Interviewer: What surface of the target does the binder cover?

Designer: The target is a BRCT domain-containing protein from a Euryarchaeota archaeon. The binder, a nanobody, covers strands bearing tyrosines and an aspartate, adjoining loops, and helices that mix arginines with phenylalanines. Every structure and outcome here is a computed prediction, untested by experiment.

Interviewer: The target sequence is: MTHQASVRRARTQRTTRLTGFVVTWDVNSRDRAQSGRVRRFVYGDKTHVDGKLYTYPGFVHREGVRYLGQSVLFVTKGHLEALCGFLRSNGLVPVVTEAWLGRILRL

The starting nanobody, numbered sequentially rather than by an antibody scheme, is: QLQLVESGGGLVQAGGSLRLSCTASGSTDYMGWFRQGPGKEREFVAVIYVFVGVTYYVDSVKGRFTISRDNAKNTLYLQMNSLKSEDTAVYYCAAKDFSRGSKYYWGKGTRVTVSS

Predicted complex (target, then binder):
């Protein structure tokens, strides 16, 4: 376990292929409560308490979650149920597609 | 409109443990704990994102306190271990429901006193 697990981690980091799912949805822009709740969950929120600012990271800031575009995220398997459960609890219908993402290239 | 009810506070010796509970009357997106010590401003302790289970803690409690939630009971917990006199405070449950805006709703608080 110990030596073999270390070797697998090193190889996984160097190959950097991300296996997961592209999740898409449509917000109703006229429903401001729904779109606001989805935005705060996905991108994060800021709140003042007694004059101090607290920043709450969004779902996109989690390891294994990548922003691909408006209402489009890539997630690894461990995040799929949480994202889809949140979207469904807000009356949205997620569309889920299996996907592989490559390494982020510096351009 | 969102109501939060805390329980579990009390007197405990330094090094001891307590578990606080907070039951919410409706849906929440974030739940957390703040505390106010004698003569001090209220300070952040810990927060949990309800759907994803991600947690954050103030540095002074990391490794000693654990925030958790039972979604079926709509109940937030704070397990406090290795308590110190500096943890003496009124502990407030706080919650946000994004459909109700972005402000926190607050419980009345539960008192924790840590004696040496």
């Amino acid at each position: 376990m110990t030596h073999q697990a270390s070797v697998r981690r090193a190889r996984t980091q160097r190959t950097t292929r991300l296996t997961g799912f592209v999740v898409t949805w449509d917000v109703n822009s006229r429903d401001r409560a729904q779109s606001g709740r989805v935005r705060r969950f996905v991108y994060g929120d800021k709140t003042h308490v007694d004059g101090k600012l607290y920043t709450y990271p969004g779902f996109v800031h989690r390891e294994g979650v990548r922003y691909l575009g408006q209402s489009v995220l890539f997630v690894t398997k461990g995040h799929l149920e949480a994202l889809c459960g949140f979207l469904r609890s807000n009356g949205l219908v997620p569309v889920v597609t299996e996907a592989w993402l490559g390494r982020i290239l510096r351009l | 409109q969102l109501q939060l009810v805390e329980s579990g506070g009390g007197l405990v010796q330094a090094g001891g443990s307590l578990r606080l509970s907070c039951t919410a009357s409706g849906s929440t997106d974030y739940m957390g704990w703040f505390r106010q010590g004698p003569g001090k401003e209220r300070e952040f302790v810990a927060v949990i994102y309800v759907f994803v289970g991600v947690t954050y803690y103030v540095d002074s409690v990391k490794g000693r306190f654990t925030i958790s939630r039972d979604n079926a009971k709509n109940t937030l917990y704070l397990q406090m271990n290795s308590l110190k006199s500096e943890d003496t405070a009124v502990y407030y449950c706080a919650a946000k429901d994004f459909s109700r805006g972005s402000k926190y709703y607050w419980g009345k608080g539960t008192r924790v006193t840590v004696s040496s």

Each step changes the binder and is compared with the baseline, the best design so far. Binder K96 forms a salt bridge with target D45 and a hydrogen bond with T47, while binder D97 grazes target R37. How would you describe the impact of K96G with D97S on binding?

Designer: Strongly negative, the prediction suggests. No reliable pose emerges, so both changes are dropped. Losing the lysine's contacts or loosening the loop could be responsible.

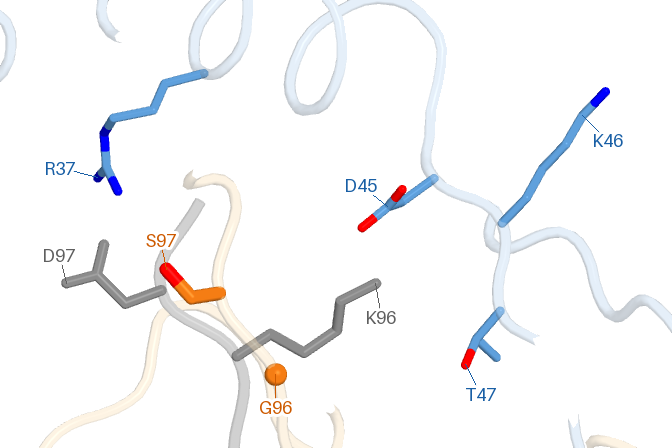
K96G and D97S near target R37, D45 and T47, with old side chains gray, new ones orange and target residues blue. The close-ups each come from a single predicted structure, whose polar contacts are dashed; the text follows the consensus of the predictions, so the two can differ.

Interviewer: Binder Y49 lies against target Y56 and P57, hydrogen bonding to the proline's backbone, and binder V52 touches target F41 and F59. Tell me if Y49I with V52D compromises binding.

Designer: It doesn't; predicted binding strengthens, and both enter the baseline. I49 meets target F41, and D52 forms a salt bridge with target R62. A hydrophobic contact and a charge pair plausibly suit this patch, though neither earns separate credit.

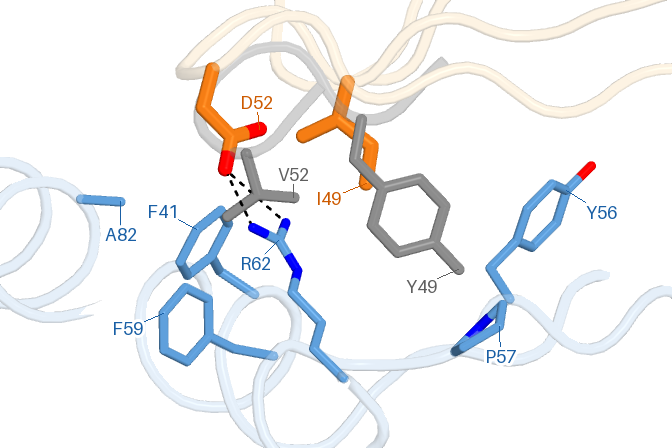
Y49I and V52D near target F41, Y56, P57, F59 and R62.

Interviewer: Binder S102 touches target R40 and hydrogen bonds to D45 and, through backbone, T47. Is binding preserved, improved, or reduced following S102K?

Designer: Preserved, in the prediction, and the baseline keeps serine. The lysine puts a positive charge near target R40, and binder K96 loses its packing against target T47. The contacts don't explain why this costs so little.

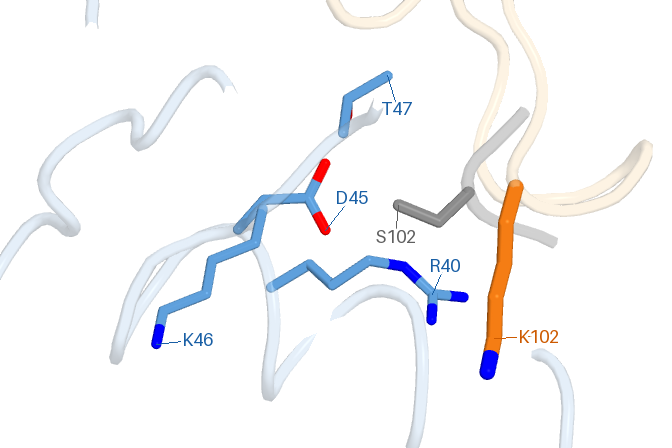
S102K beside target R40, D45 and T47.

Interviewer: Binder F98 rests against target R37 and R40, with a backbone hydrogen bond to the latter. What is the impact of F98Y?

Designer: Negligible, as modelled, so phenylalanine stays. Tyrosine still covers both arginines and hydrogen bonds to target D45. Contacts lost at binder Y30 and S102 may offset that gain.

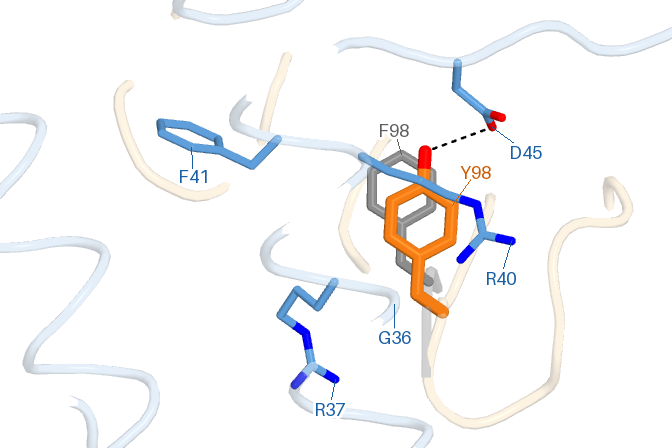
F98Y beside target R37, R40 and D45.

Interviewer: Binder Y104 contacts target T47, V49 and Y56, hydrogen bonding to that tyrosine. Does Y104F compromise binding?

Designer: No, it is predicted to strengthen it, and it carries forward. The ring stays against target T47 and V49, while binder S99 gains contact with target R37. The hydroxyl seems dispensable, and removing it may let the loop settle better.

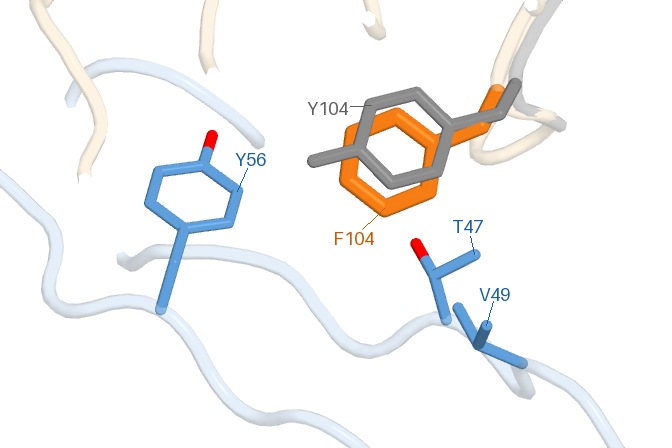
Y104F beside target T47, V49 and Y56.

Interviewer: Binder Y30 leans on target Y56. Is binding preserved, improved, or reduced following Y30M?

Designer: Improved, by the prediction, so M30 joins the baseline. It touches the same tyrosine. Flexible methionine may fit that ring more easily, but the contacts alone don't explain the gain.

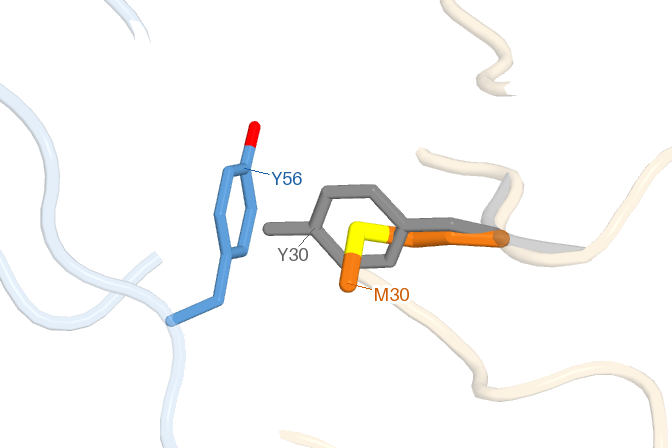
Y30M beside target Y56.

Interviewer: Binder K96 holds target D45 and T47, and binder S99 touches target A33 and R37. How would you describe the impact of K96R with S99K?

Designer: Very negative, as computed, and neither is kept. R96 retains the salt bridge but presses against positively charged target R40, while K99 only skims the serine's partners. Binder D29 also switches its salt bridge from target R37 to R40. Crowding positive charge near these arginines is a plausible cause, though either change could be responsible.

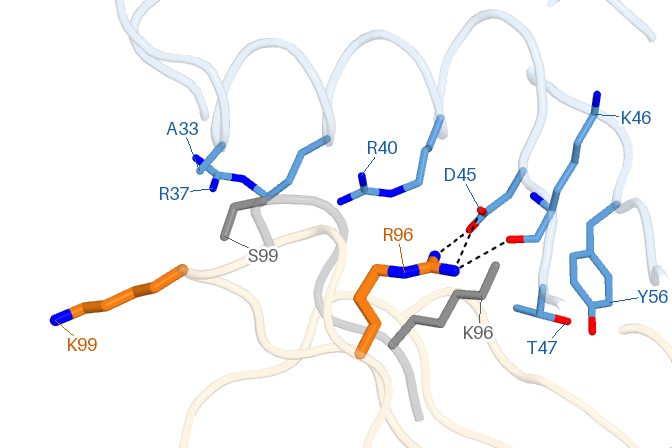
K96R and S99K near target A33, R37, R40 and D45.

Interviewer: Binder D52 pairs with target R62. Tell me if D52Y compromises binding.

Designer: Yes, predicted binding is compromised, so aspartate stays. Tyrosine touches target F41, F59 and R62, but the salt bridge disappears, and binder I49 and F51 lose contact with target F41 and A82, respectively. Charge pairing appears more useful here than bulk.

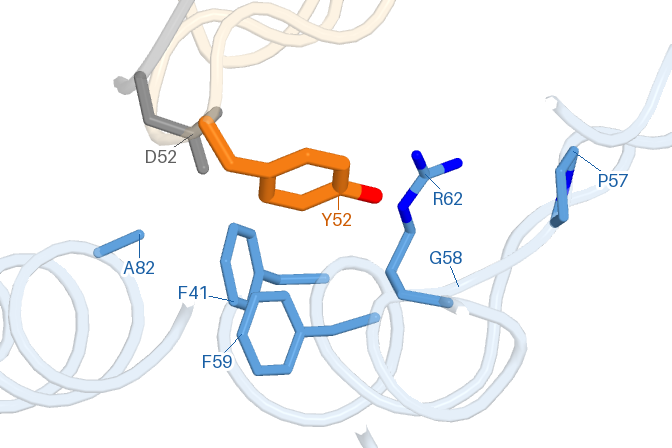
D52Y near target F41, F59 and R62.

Interviewer: The binder's own Y56 sits against target P57. Is binding preserved, improved, or reduced following Y56F?

Designer: It is expected to be preserved, and the baseline stands. Phenylalanine meets the same proline, suggesting that the ring makes this contact without needing the hydroxyl.

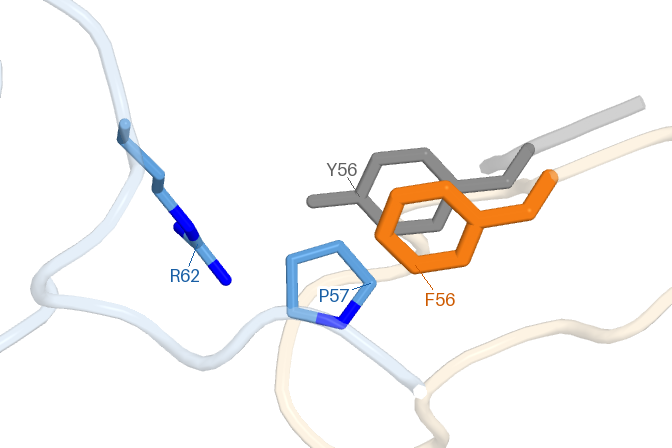
Binder Y56F beside target P57 and R62.

Interviewer: Binder F98 now touches target R37, R40 and F41, keeping its backbone hydrogen bond. How would you describe the impact of F98E?

Designer: Severely negative, in the model, so it is dropped. Glutamate forms a salt bridge with target R40 and touches A33, G36 and R37, but loses F41 and the backbone bond. Binder M30 also leaves target Y56. Opposite charge apparently cannot replace a broad ring lying against the arginines.

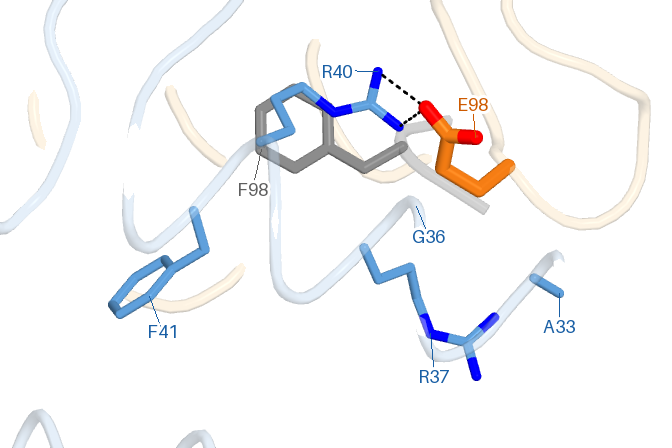
F98E among target A33, G36, R37, R40 and F41.

Interviewer: Binder M30 touches target Y56, and binder V54 touches target R62. Does M30Y with V54Y compromise binding?

Designer: Yes, modelled binding weakens, and neither is kept. Both tyrosines retain those partners, and Y30 adds a hydrogen bond to the backbone of target P57, but binder S99 loses target R37. Undoing the earlier methionine gain may contribute, although the two effects aren't separated.

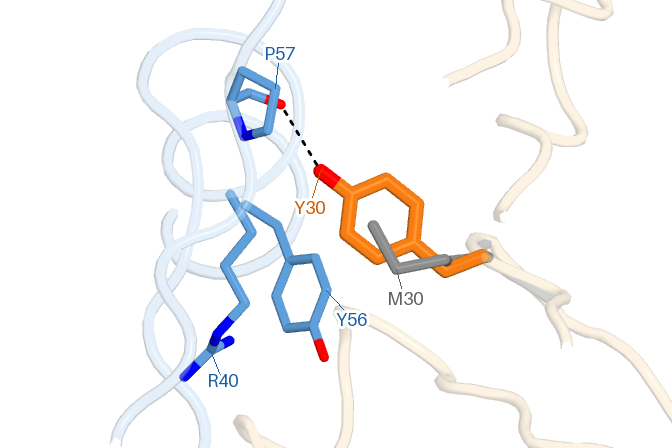
M30Y near target R40, Y56 and P57.

Interviewer: Binder F51 nestles among target F41, A82, G85 and F86. Is binding preserved, improved, or reduced following F51V?

Designer: Preserved, as predicted, with the baseline unchanged. Valine reaches all of those except G85, so a smaller hydrophobic side chain seems sufficient for this helical patch.

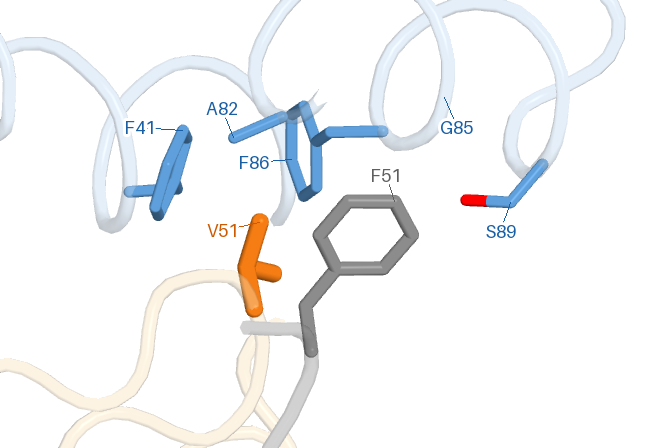
F51V near target F41, A82, G85 and F86.

Interviewer: Binder D29 forms a salt bridge with target R37, and binder S102 hydrogen bonds to target R40, D45 and T47. What is the impact of D29E with S102N?

Designer: Strongly negative, by the prediction, and both are dropped. The replacements hardly engage the target, and binder F98 and S99 lose contacts too. These polar interactions may depend on short side chains, but the damage can't be assigned to one change.

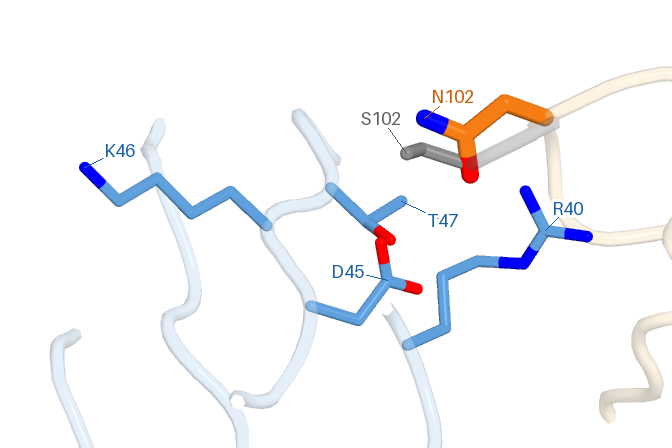
S102N beside target R40, D45, K46 and T47.

Interviewer: Binder T28 has no lasting contact with the target. Tell me if T28A compromises binding.

Designer: No, computed binding is intact, and the baseline stands. Alanine makes no consistent contact either, which probably explains the tolerance.

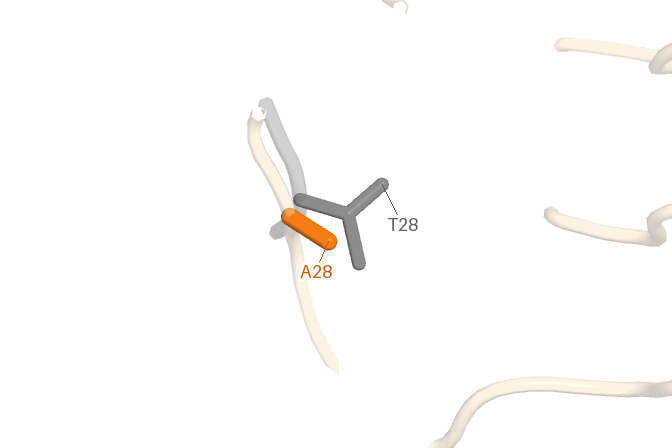
T28A, with no target residue close enough to draw.

Interviewer: Binder G101 only brushes target R40 and D45. Is binding preserved, improved, or reduced following G101D?

Designer: Preserved, in the model, so glycine stays. Aspartate merely grazes target R40, probably too loosely for a useful charge pair. A new hydrogen bond between the backbones of binder F98 and target R37 brings no evident benefit.

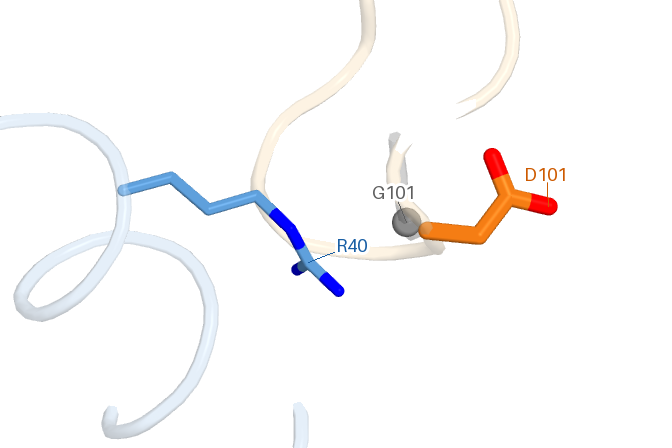
G101D near target R40.

Interviewer: Binder V54 rests against target R62. How would you describe the impact of V54H?

Designer: Negligible, as predicted, and valine remains. Histidine touches the same arginine, suggesting that this contact tolerates some variation in shape and polarity.

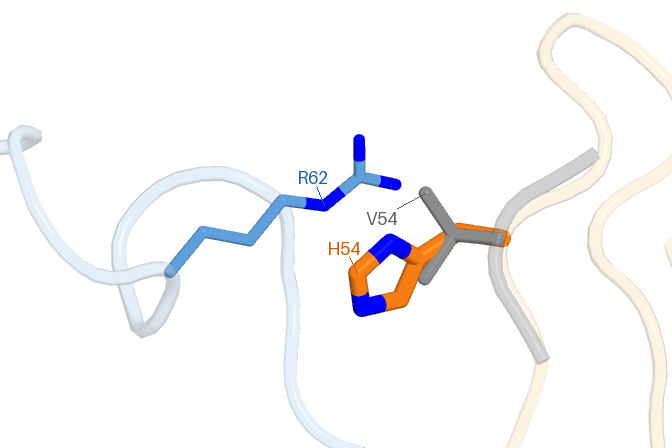
V54H beside target R62.

Interviewer: Binder M30 contacts target Y56, and binder K96 bonds with target D45 and T47. Does M30Y with K96L compromise binding?

Designer: No, predicted binding is intact, though the pair isn't adopted. Both new residues lie against target Y56, which gains contacts with binder F98 and S102 while losing F104. This repacking may compensate for the missing salt bridge, so lysine isn't indispensable, at least alongside Y30.

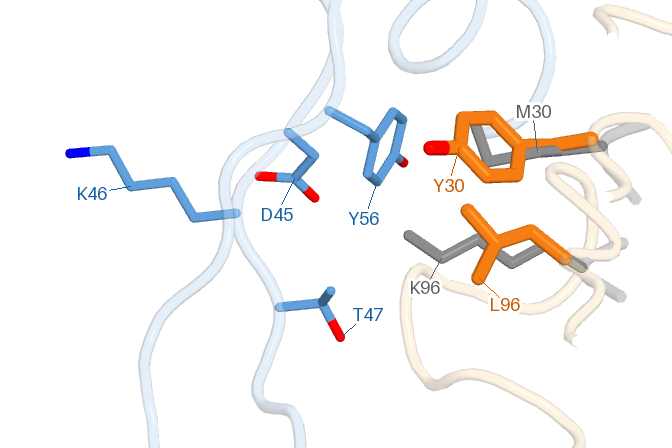
M30Y and K96L near target D45, T47 and Y56.

Interviewer: Which design comes out best overall?

Designer: The one carrying Y30M, Y49I, V52D and Y104F. It is predicted to bind far better than the start, with a confidently modelled interface.

Its sequence is: QLQLVESGGGLVQAGGSLRLSCTASGSTDMMGWFRQGPGKEREFVAVIIVFDGVTYYVDSVKGRFTISRDNAKNTLYLQMNSLKSEDTAVYYCAAKDFSRGSKFYWGKGTRVTVSS

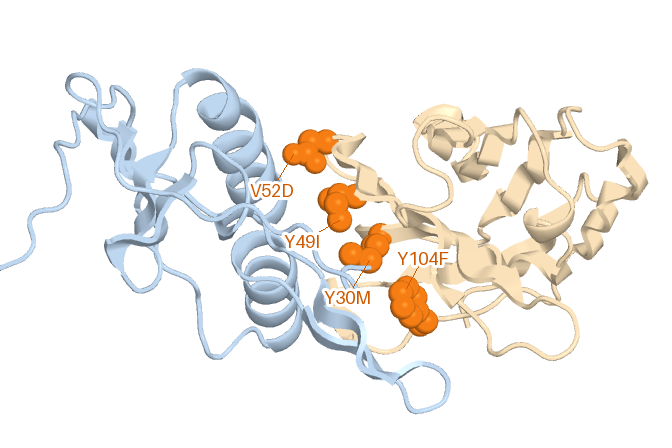
The final complex, with the target pale blue, the binder pale orange and side chains that differ from the start as orange spheres.

Interviewer: What does this target want from a binder?

Designer: The predictions favor hydrophobic coverage with well-placed charges. On the helices, that means an aromatic ring at binder position 98 against target R37 and R40, and nonpolar side chains at binder 49 and 51 around target F41. On the strands, binder M30 and F104 are preferred to tyrosines near target Y56, while binder F34, F44 and W106, never varied here, cover target V49 and Y54.

Among polar contacts, they favor aspartates at binder 29 and 52, facing target R37 and R62. Binder K96 and S102 engage target D45 and T47, though each can be replaced in some settings.

The predictions argue against trading the ring at binder 98 for an acid, or the acid at 52 for a ring. They also disfavor the pairs that shrink 96 and 97, put larger positive side chains at 96 and 99, lengthen 29 and 102, or place tyrosines at 30 and 54.